# A nanobody against a Rhodospirillales DUF7668 protein

The nanobody covered a highly charged surface on a DUF7668 domain-containing protein from Rhodospirillales. This surface ran from a loop and its neighbouring helix across several strands, where acidic and basic side chains lay among a few nonpolar ones. The binder met it with all three complementarity-determining regions (CDRs) and part of its framework.

Target sequence: MAKATRFSLSDGERQAIADLVGVLARGAFEDLVRDGRAGRLSAAELKRVIAQYGRRLTELPGSAFDLADCYRLEDKPEKLAIDLPLWTVEDGRSDLTLSLTLQRMGSEIALRIDDLHVL

Starting nanobody: QVKLEESGGGLVQAGGSLRLSCAASGSTFGIYSIGWFRQAPGKEREFVADIMSRTGRTYYADSVKGRFTIYRDNYKNTVYLQMNSLKPEDTAVYYCNAYDRPELEDYWGQGTQVTVSS

Predicted starting complex, target first:
Amino acid sequence: MAKATRFSLSDGERQAIADLVGVLARGAFEDLVRDGRAGRLSAAELKRVIAQYGRRLTELPGSAFDLADCYRLEDKPEKLAIDLPLWTVEDGRSDLTLSLTLQRMGSEIALRIDDLHVL
Amino acid sequence: QVKLEESGGGLVQAGGSLRLSCAASGSTFGIYSIGWFRQAPGKEREFVADIMSRTGRTYYADSVKGRFTIYRDNYKNTVYLQMNSLKPEDTAVYYCNAYDRPELEDYWGQGTQVTVSS
């Protein structure tokens, strides 16, 4: 079985992730539920986790993707898993971690949240 | 490969209870989370509840929180959904899902029907 390899995210992948984080930062959790990106979390659970963290999320800076932990399997090139820290107004980089699964579907990208938690 | 088999569905009066079971078999070591989704006729499938395999942390849809409890049996690779205070709007086919994140694979059960009469 081919091992996951280190790689950089494409511009399209970065944009999809940044857009999702922007929705989180704006508190528009119901939009993520409506379009399926909330995955295994509800709007209330996303709100609760972020509120319990006690900081205000911001959009990702461009440099945030240098800190993402990304992996892909050679035999499943259309899919990848991403773990990245979120950013806050108060502290910048945080230990609040967003876990995502991304799937390419031709020219389209499907993205979903797997977990949102403090390390 | 992971195989999921749901059971425990049925017909119940509003206010009643049911317990769904999802038995996982096969190569289950890489499972990241196991949870439940449901689909009512004419509607899109929706998230119900999830349990993280490593930590045991749980998540619930807003519509079921406080009424449903997800938990697992360490001895049987089985995840349960205890559904209390059932409402007619809980009527749906309930699907178990397991996500093997190291392999980037979702596995789905065949579904079990839950019908709540008013």

Every structure and binding effect described here was computed, not measured. Residues are numbered sequentially along each chain, without an antibody numbering scheme. Each step mutated the parent, meaning the best design up to that point.

## CDR3 along the target's strands and loops

Step 1 compared Tyr99His with the parent, and predicted binding was far weaker. The binder's Tyr99, in CDR3, had packed against the target's Arg40, Thr101 and Arg112 and hydrogen-bonded to Thr101. With histidine, the complex could not be modelled reliably. The smaller ring may have been unable to span the same surface or reach the threonine.

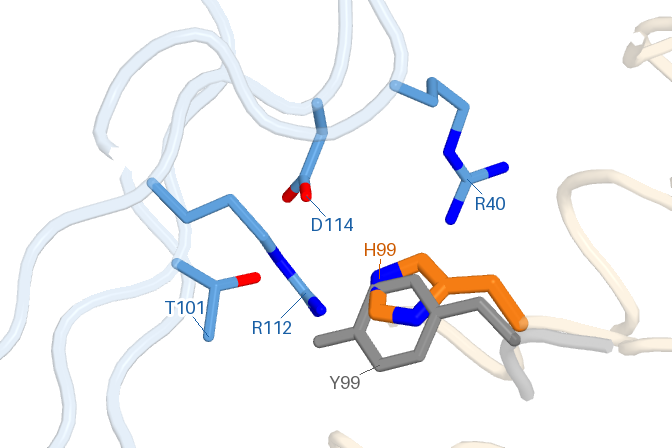
Tyr99His near target Arg40, Thr101, Arg112 and Asp114, with the old side chain gray, the new one orange and target residues blue. These views use one predicted model apiece and draw its polar contacts as dashes; the text goes by what most predictions agree on, which may be fewer bonds.

In step 2, Tyr99Phe+Asp106Tyr sharply weakened predicted binding. Phenylalanine kept the ring but lacked a hydroxyl for the target's Thr101. Tyrosine removed the charge with which the binder's Asp106, also in CDR3, had formed salt bridges to the target's Arg40 and Arg112. No dependable binding geometry emerged, and either loss could have been responsible.

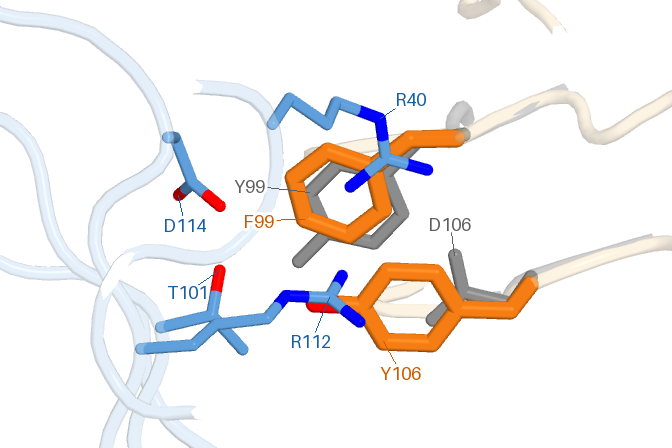
Tyr99Phe+Asp106Tyr laid onto the parent's pose, near target Arg40, Thr101, Arg112 and Asp114.

In step 3, the binder's CDR3 was altered by Arg101Leu+Glu105Trp, and its modelled grip loosened greatly. Arg101 had formed salt bridges to the target's Asp83 and Asp114 and hydrogen bonds to the backbone of Ile82 and Leu100. Glu105 had paired with the target's Lys76. Neither hydrophobic replacement could supply those charge interactions, and the variant's placement was uncertain.

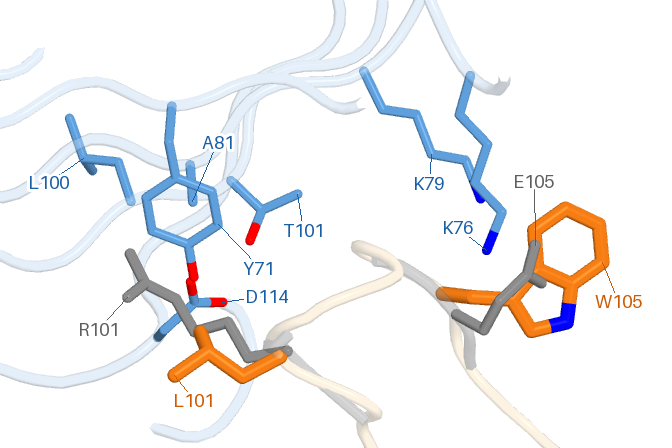
Arg101Leu+Glu105Trp laid onto the parent's pose, near target Lys76, Lys79, Leu100 and Asp114.

Versus the parent, Glu103Pro+Asp106Gln in step 4 was predicted to bind far worse. The binder's Glu103 had held the target's Lys76 through a salt bridge and a backbone hydrogen bond. Proline lacks both charge and a backbone NH, while glutamine offered no charge to the target's Arg40 and Arg112. The model gave no trustworthy complex, and the two effects could not be separated.

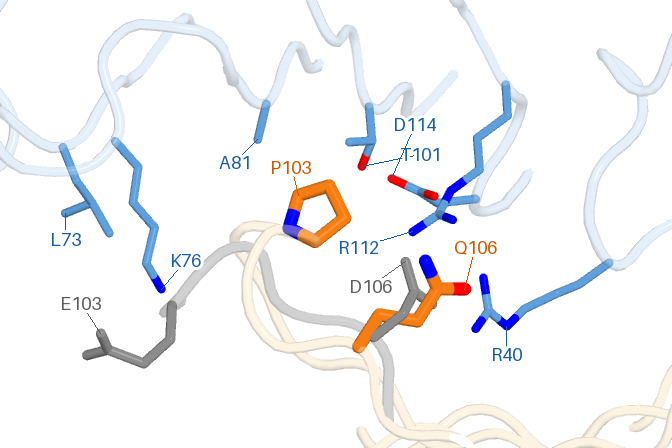
Glu103Pro+Asp106Gln laid onto the parent's pose, near target Arg40, Lys76 and Arg112.

## CDR1 and CDR2

Bearing Tyr32Gln+Tyr59Trp in step 5, the binder was expected to hold the target much less strongly. Its Tyr32, in CDR1, had rested against the target's Asp114. Its Tyr59, in CDR2, had packed against the target's Leu41, Glu45 and Asp115 and hydrogen-bonded to Asp115. The variant had no convincing bound position, perhaps because glutamine gave up a flat packing face, or because tryptophan was bulkier and lacked the hydroxyl.

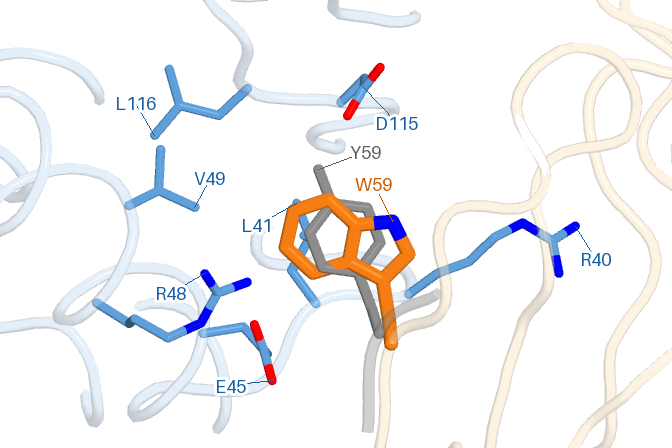
Tyr59Trp near target Leu41, Glu45, Asp115 and Leu116.

Step 6 checked Ser53Trp in silico, and it looked like an upgrade. Neither serine nor tryptophan at this CDR2 position touched the target consistently, so the contacts did not explain the gain. The large ring may have steadied the binder's own loops. This variant became the parent.

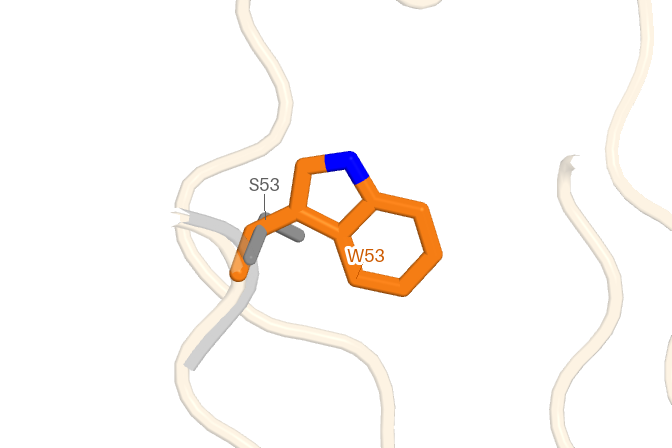
Ser53Trp, with no target residue close enough to be drawn.

## The CDR3 tip and the CDR2 contact with target Asp115

Step 7 set Pro102Leu+Leu104Gly against the new parent, and predicted binding was much weaker. The backbone of the binder's Pro102 had hydrogen-bonded to the target's Tyr71. Leu104 had nestled against the target's Tyr71, Leu73, Lys79, Leu80 and Ala81, with a backbone hydrogen bond to Lys79. The mutations removed that nonpolar side chain and probably made the loop more flexible, and no reliable complex resulted.

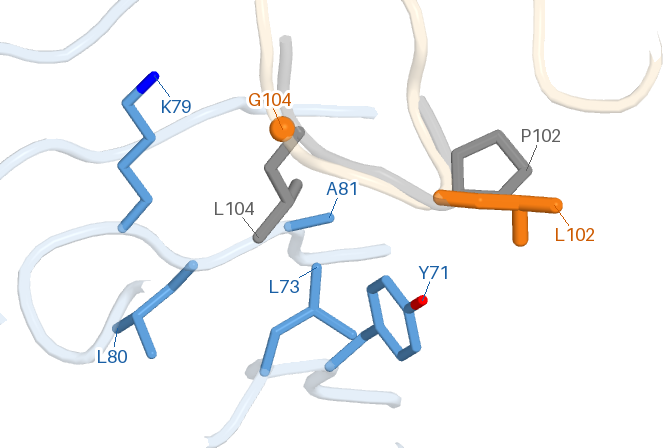
Pro102Leu+Leu104Gly laid onto the parent's pose, near target Tyr71, Leu73, Lys79, Leu80 and Ala81.

In step 8, Met52Asn greatly weakened predicted binding. The binder's Met52, in CDR2, had lain against the target's Asp115, whereas the asparagine variant could not be placed with confidence. Even beside a charged residue, a long, flexible, nonpolar side chain apparently fitted better than a short amide.

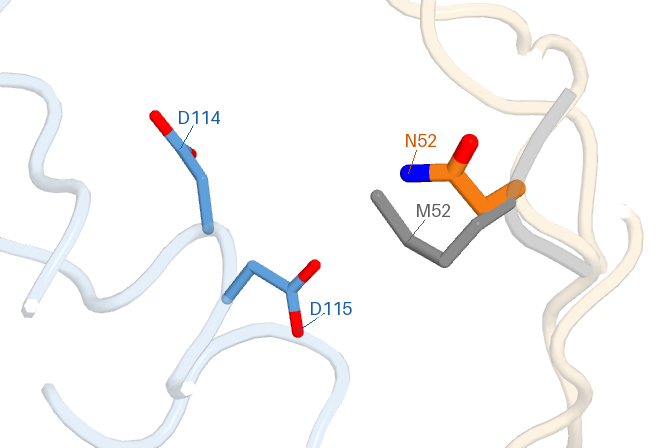
Met52Asn near target Asp114 and Asp115.

In step 9, the binder was altered by Leu104Ile, and its computed grip stayed about as it was. Isoleucine lost the contact with the target's Leu73 but still packed against Tyr71, Lys79, Leu80 and Ala81, and the backbone bond to Lys79 remained. The patch seemed to accept either branching pattern. The parent kept leucine.

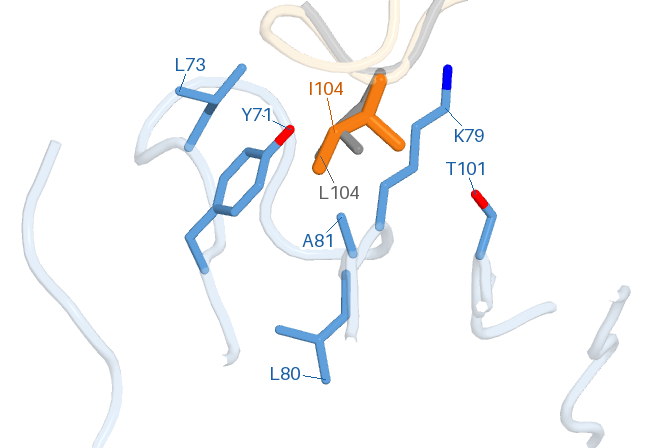
Leu104Ile near target Tyr71, Leu73, Lys79, Leu80 and Ala81.

## The centre of the interface

Versus the parent, Arg101Ser in step 10 bound far worse in the prediction, which produced no credible arrangement of the two proteins. Serine was presumably too short to reach the target's Ile82 and Leu100 backbone, and it had no charge for Asp83 and Asp114. Losing this arginine was enough on its own to undo the modelled complex.

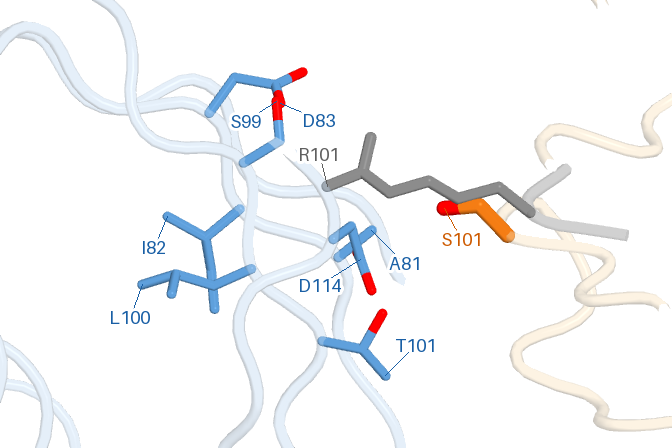
Arg101Ser laid onto the parent's pose, near target Ile82, Asp83, Leu100 and Asp114.

With Asp50Glu+Tyr59Phe in step 11, the binder was predicted to hold the target far less strongly. Its Asp50, in CDR2, had sat against the target's Arg40, while Tyr59 had packed against Leu41 and Glu45 and hydrogen-bonded to Asp115. Both mutations were conservative, yet the binding mode became uncertain. The longer acid may have crowded Arg40, or the missing hydroxyl may have mattered.

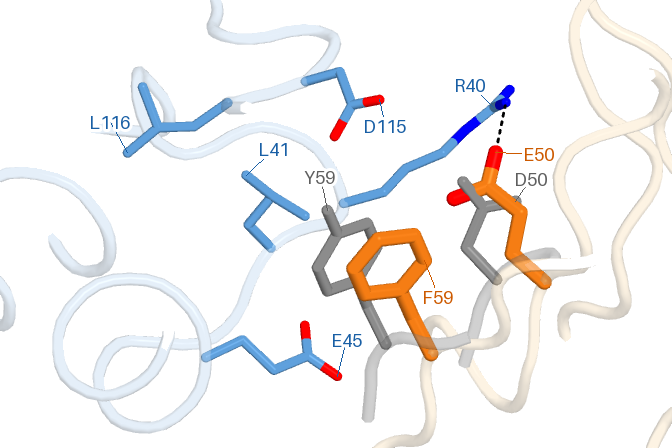
Asp50Glu+Tyr59Phe near target Arg40, Leu41, Glu45 and Asp115.

Step 12 checked Tyr99Ala in silico, and it looked like a major downgrade. A methyl group could not reproduce the tyrosine's packing against the target's Thr101 and Arg112 or its hydrogen bond to Thr101, and no dependable complex was found. Together with the histidine result, this suggested a need for tyrosine's size, its hydroxyl, or both.

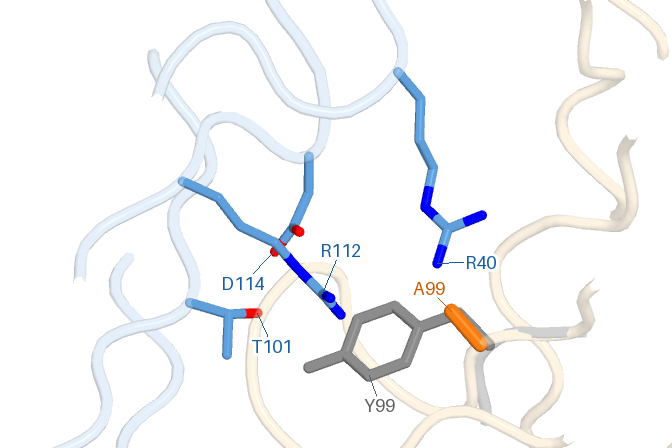
Tyr99Ala laid onto the parent's pose, near target Arg40, Thr101, Arg112 and Asp114.

## The rim of the interface

Step 13 compared Pro102Leu alone with the parent, and predicted binding was stronger. Leucine kept the backbone hydrogen bond to the target's Tyr71 and added no contact of its own. Elsewhere, the binder's Tyr59 gained packing against the target's Asp115, and the backbone of framework Tyr60 bonded to the target's Glu45, while Leu104 lost touch with Ala81. The binder may have settled a little differently. This variant became the parent, and the result implicated Leu104Gly in the loss at step 7.

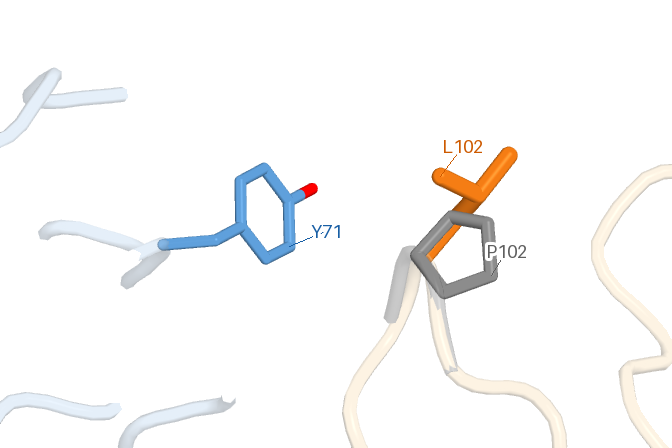
Pro102Leu beside target Tyr71.

In step 14, Ile34Met had essentially no effect on predicted binding. Neither side chain at this CDR1 position made a lasting contact with the target, and exchanging one nonpolar residue for another probably disturbed little. Isoleucine was retained.

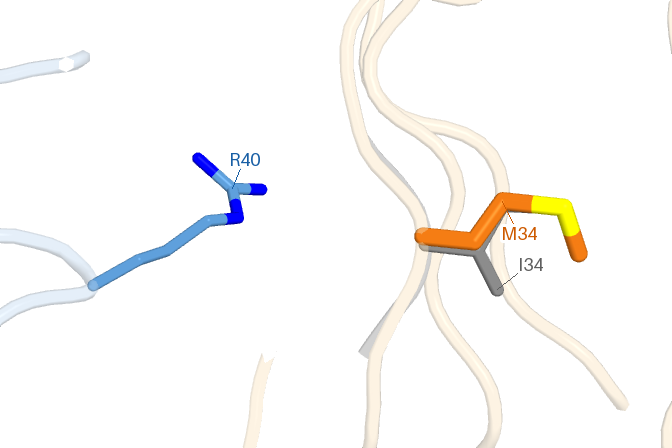
Ile34Met with target Arg40.

In step 15, the binder was altered by Phe29Ser+Thr55Gly, in CDR1 and CDR2 respectively, and its modelled grip tightened. Neither position steadily touched the target before or after. However, the binder's Tyr59 traded packing against the target's Asp115 for a hydrogen bond to the Leu116 backbone. Framework Asp62 bonded to the target's Ala44 backbone, and Tyr99 gained packing against the target's Asp114. The benefit was probably indirect and could not be assigned to either mutation. Both were carried forward.

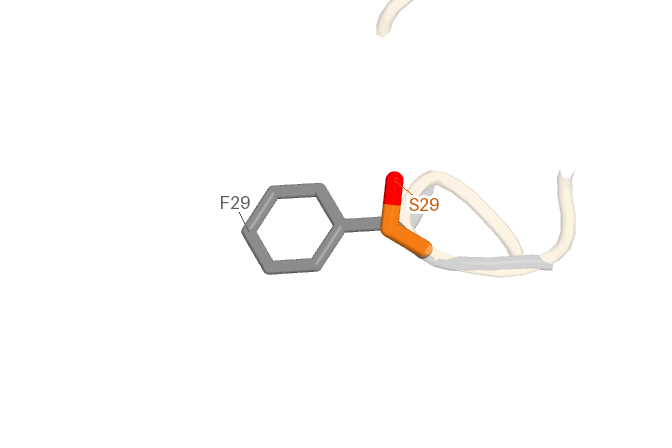
Phe29Ser, with no target residue close enough to be drawn.

## Around target Asp114, Asp115 and Tyr71

Versus this parent, Arg101Tyr in step 16 was computed to bind far worse. Arginine had packed against the target's Ala81 while keeping its bonds to Ile82, Asp83, Leu100 and Asp114. Tyrosine offered bulk and a hydrogen-bond donor, but the variant had no reliable bound position. As with serine, the likely deficit was the positive guanidinium group, which can serve several acceptors at once.

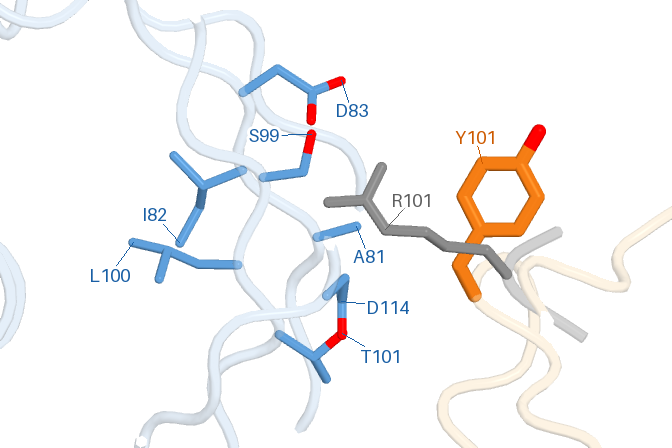
Arg101Tyr laid onto the parent's pose, near target Ala81, Ile82, Asp83, Leu100 and Asp114.

Bearing Arg57Lys in CDR2, the binder of step 17 was predicted to bind less strongly. Lysine preserved the salt bridge to the target's Asp115 but lost arginine's packing against His117. The binder's Tyr32, Tyr59 and Tyr60 also lost contacts with the target's Asp115, Leu116 and Glu45 respectively, and new packing by Arg101 on the target's Asp114 and Leu104 on its Leu80 did not compensate. Arginine's flat end group seemed to matter beyond its charge.

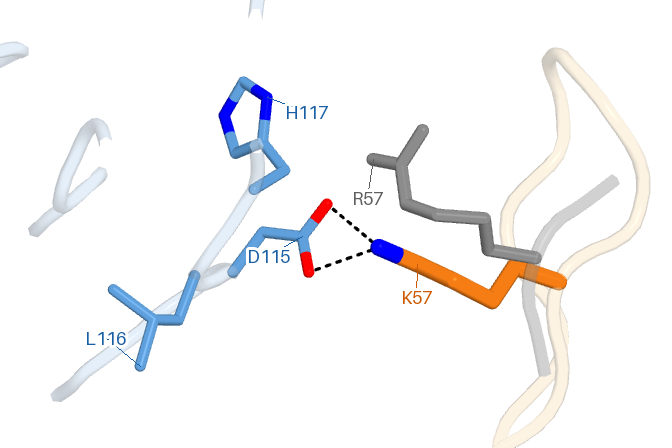
Arg57Lys near target Asp115, Leu116 and His117.

Step 18 checked Leu102Asp in silico, and it looked like a wash. The backbone hydrogen bond to the target's Tyr71 disappeared, and aspartate only grazed the target's Leu73. That bond therefore seemed dispensable, and leucine's earlier advantage probably owed little to being hydrophobic. Leucine stayed.

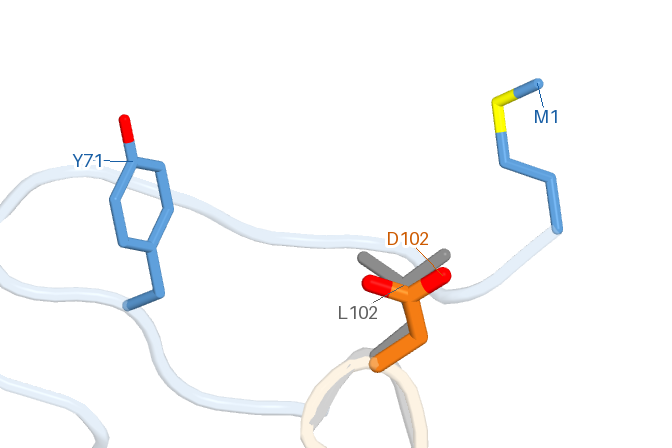
Leu102Asp near target Met1 and Tyr71.

## What the target wants from a binder

The best design came from step 15 and carried Phe29Ser+Ser53Trp+Thr55Gly+Pro102Leu. It was predicted to bind far better than the starting nanobody, with a confidently modelled interface.

Final nanobody: QVKLEESGGGLVQAGGSLRLSCAASGSTSGIYSIGWFRQAPGKEREFVADIMWRGGRTYYADSVKGRFTIYRDNYKNTVYLQMNSLKPEDTAVYYCNAYDRLELEDYWGQGTQVTVSS

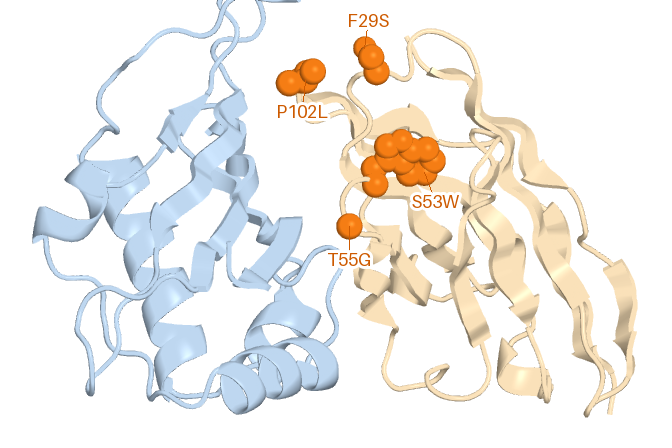
The whole final complex, with the target pale blue, the binder pale orange and side chains that differ from the start as orange spheres.

The predictions favored keeping the central contacts intact. The clearest needs were arginine at binder position 101, for the target's Asp83, Asp114 and nearby backbone, and tyrosine at 99, against the target's Thr101 and Arg112. Position 104 suited a branched nonpolar side chain, either leucine or isoleucine. Beside the target's Asp115, methionine was preferred to asparagine at binder position 52, and arginine to lysine at 57.

The predictions also supported keeping the binder's Tyr32 and Tyr59, along with the acids facing the target's basic residues: Asp50 and Asp106 for Arg40, and Glu103 and Glu105 for Lys76. These were mutated only in pairs, so their individual importance remained unresolved.

The changes to avoid were those that shrank the central side chains or removed their charges, and even conservative swaps were risky there. The predicted gains came instead from the edges, through tryptophan at 53, replacement of proline at 102, and serine at 29 together with glycine at 55, none of which added a direct contact of its own.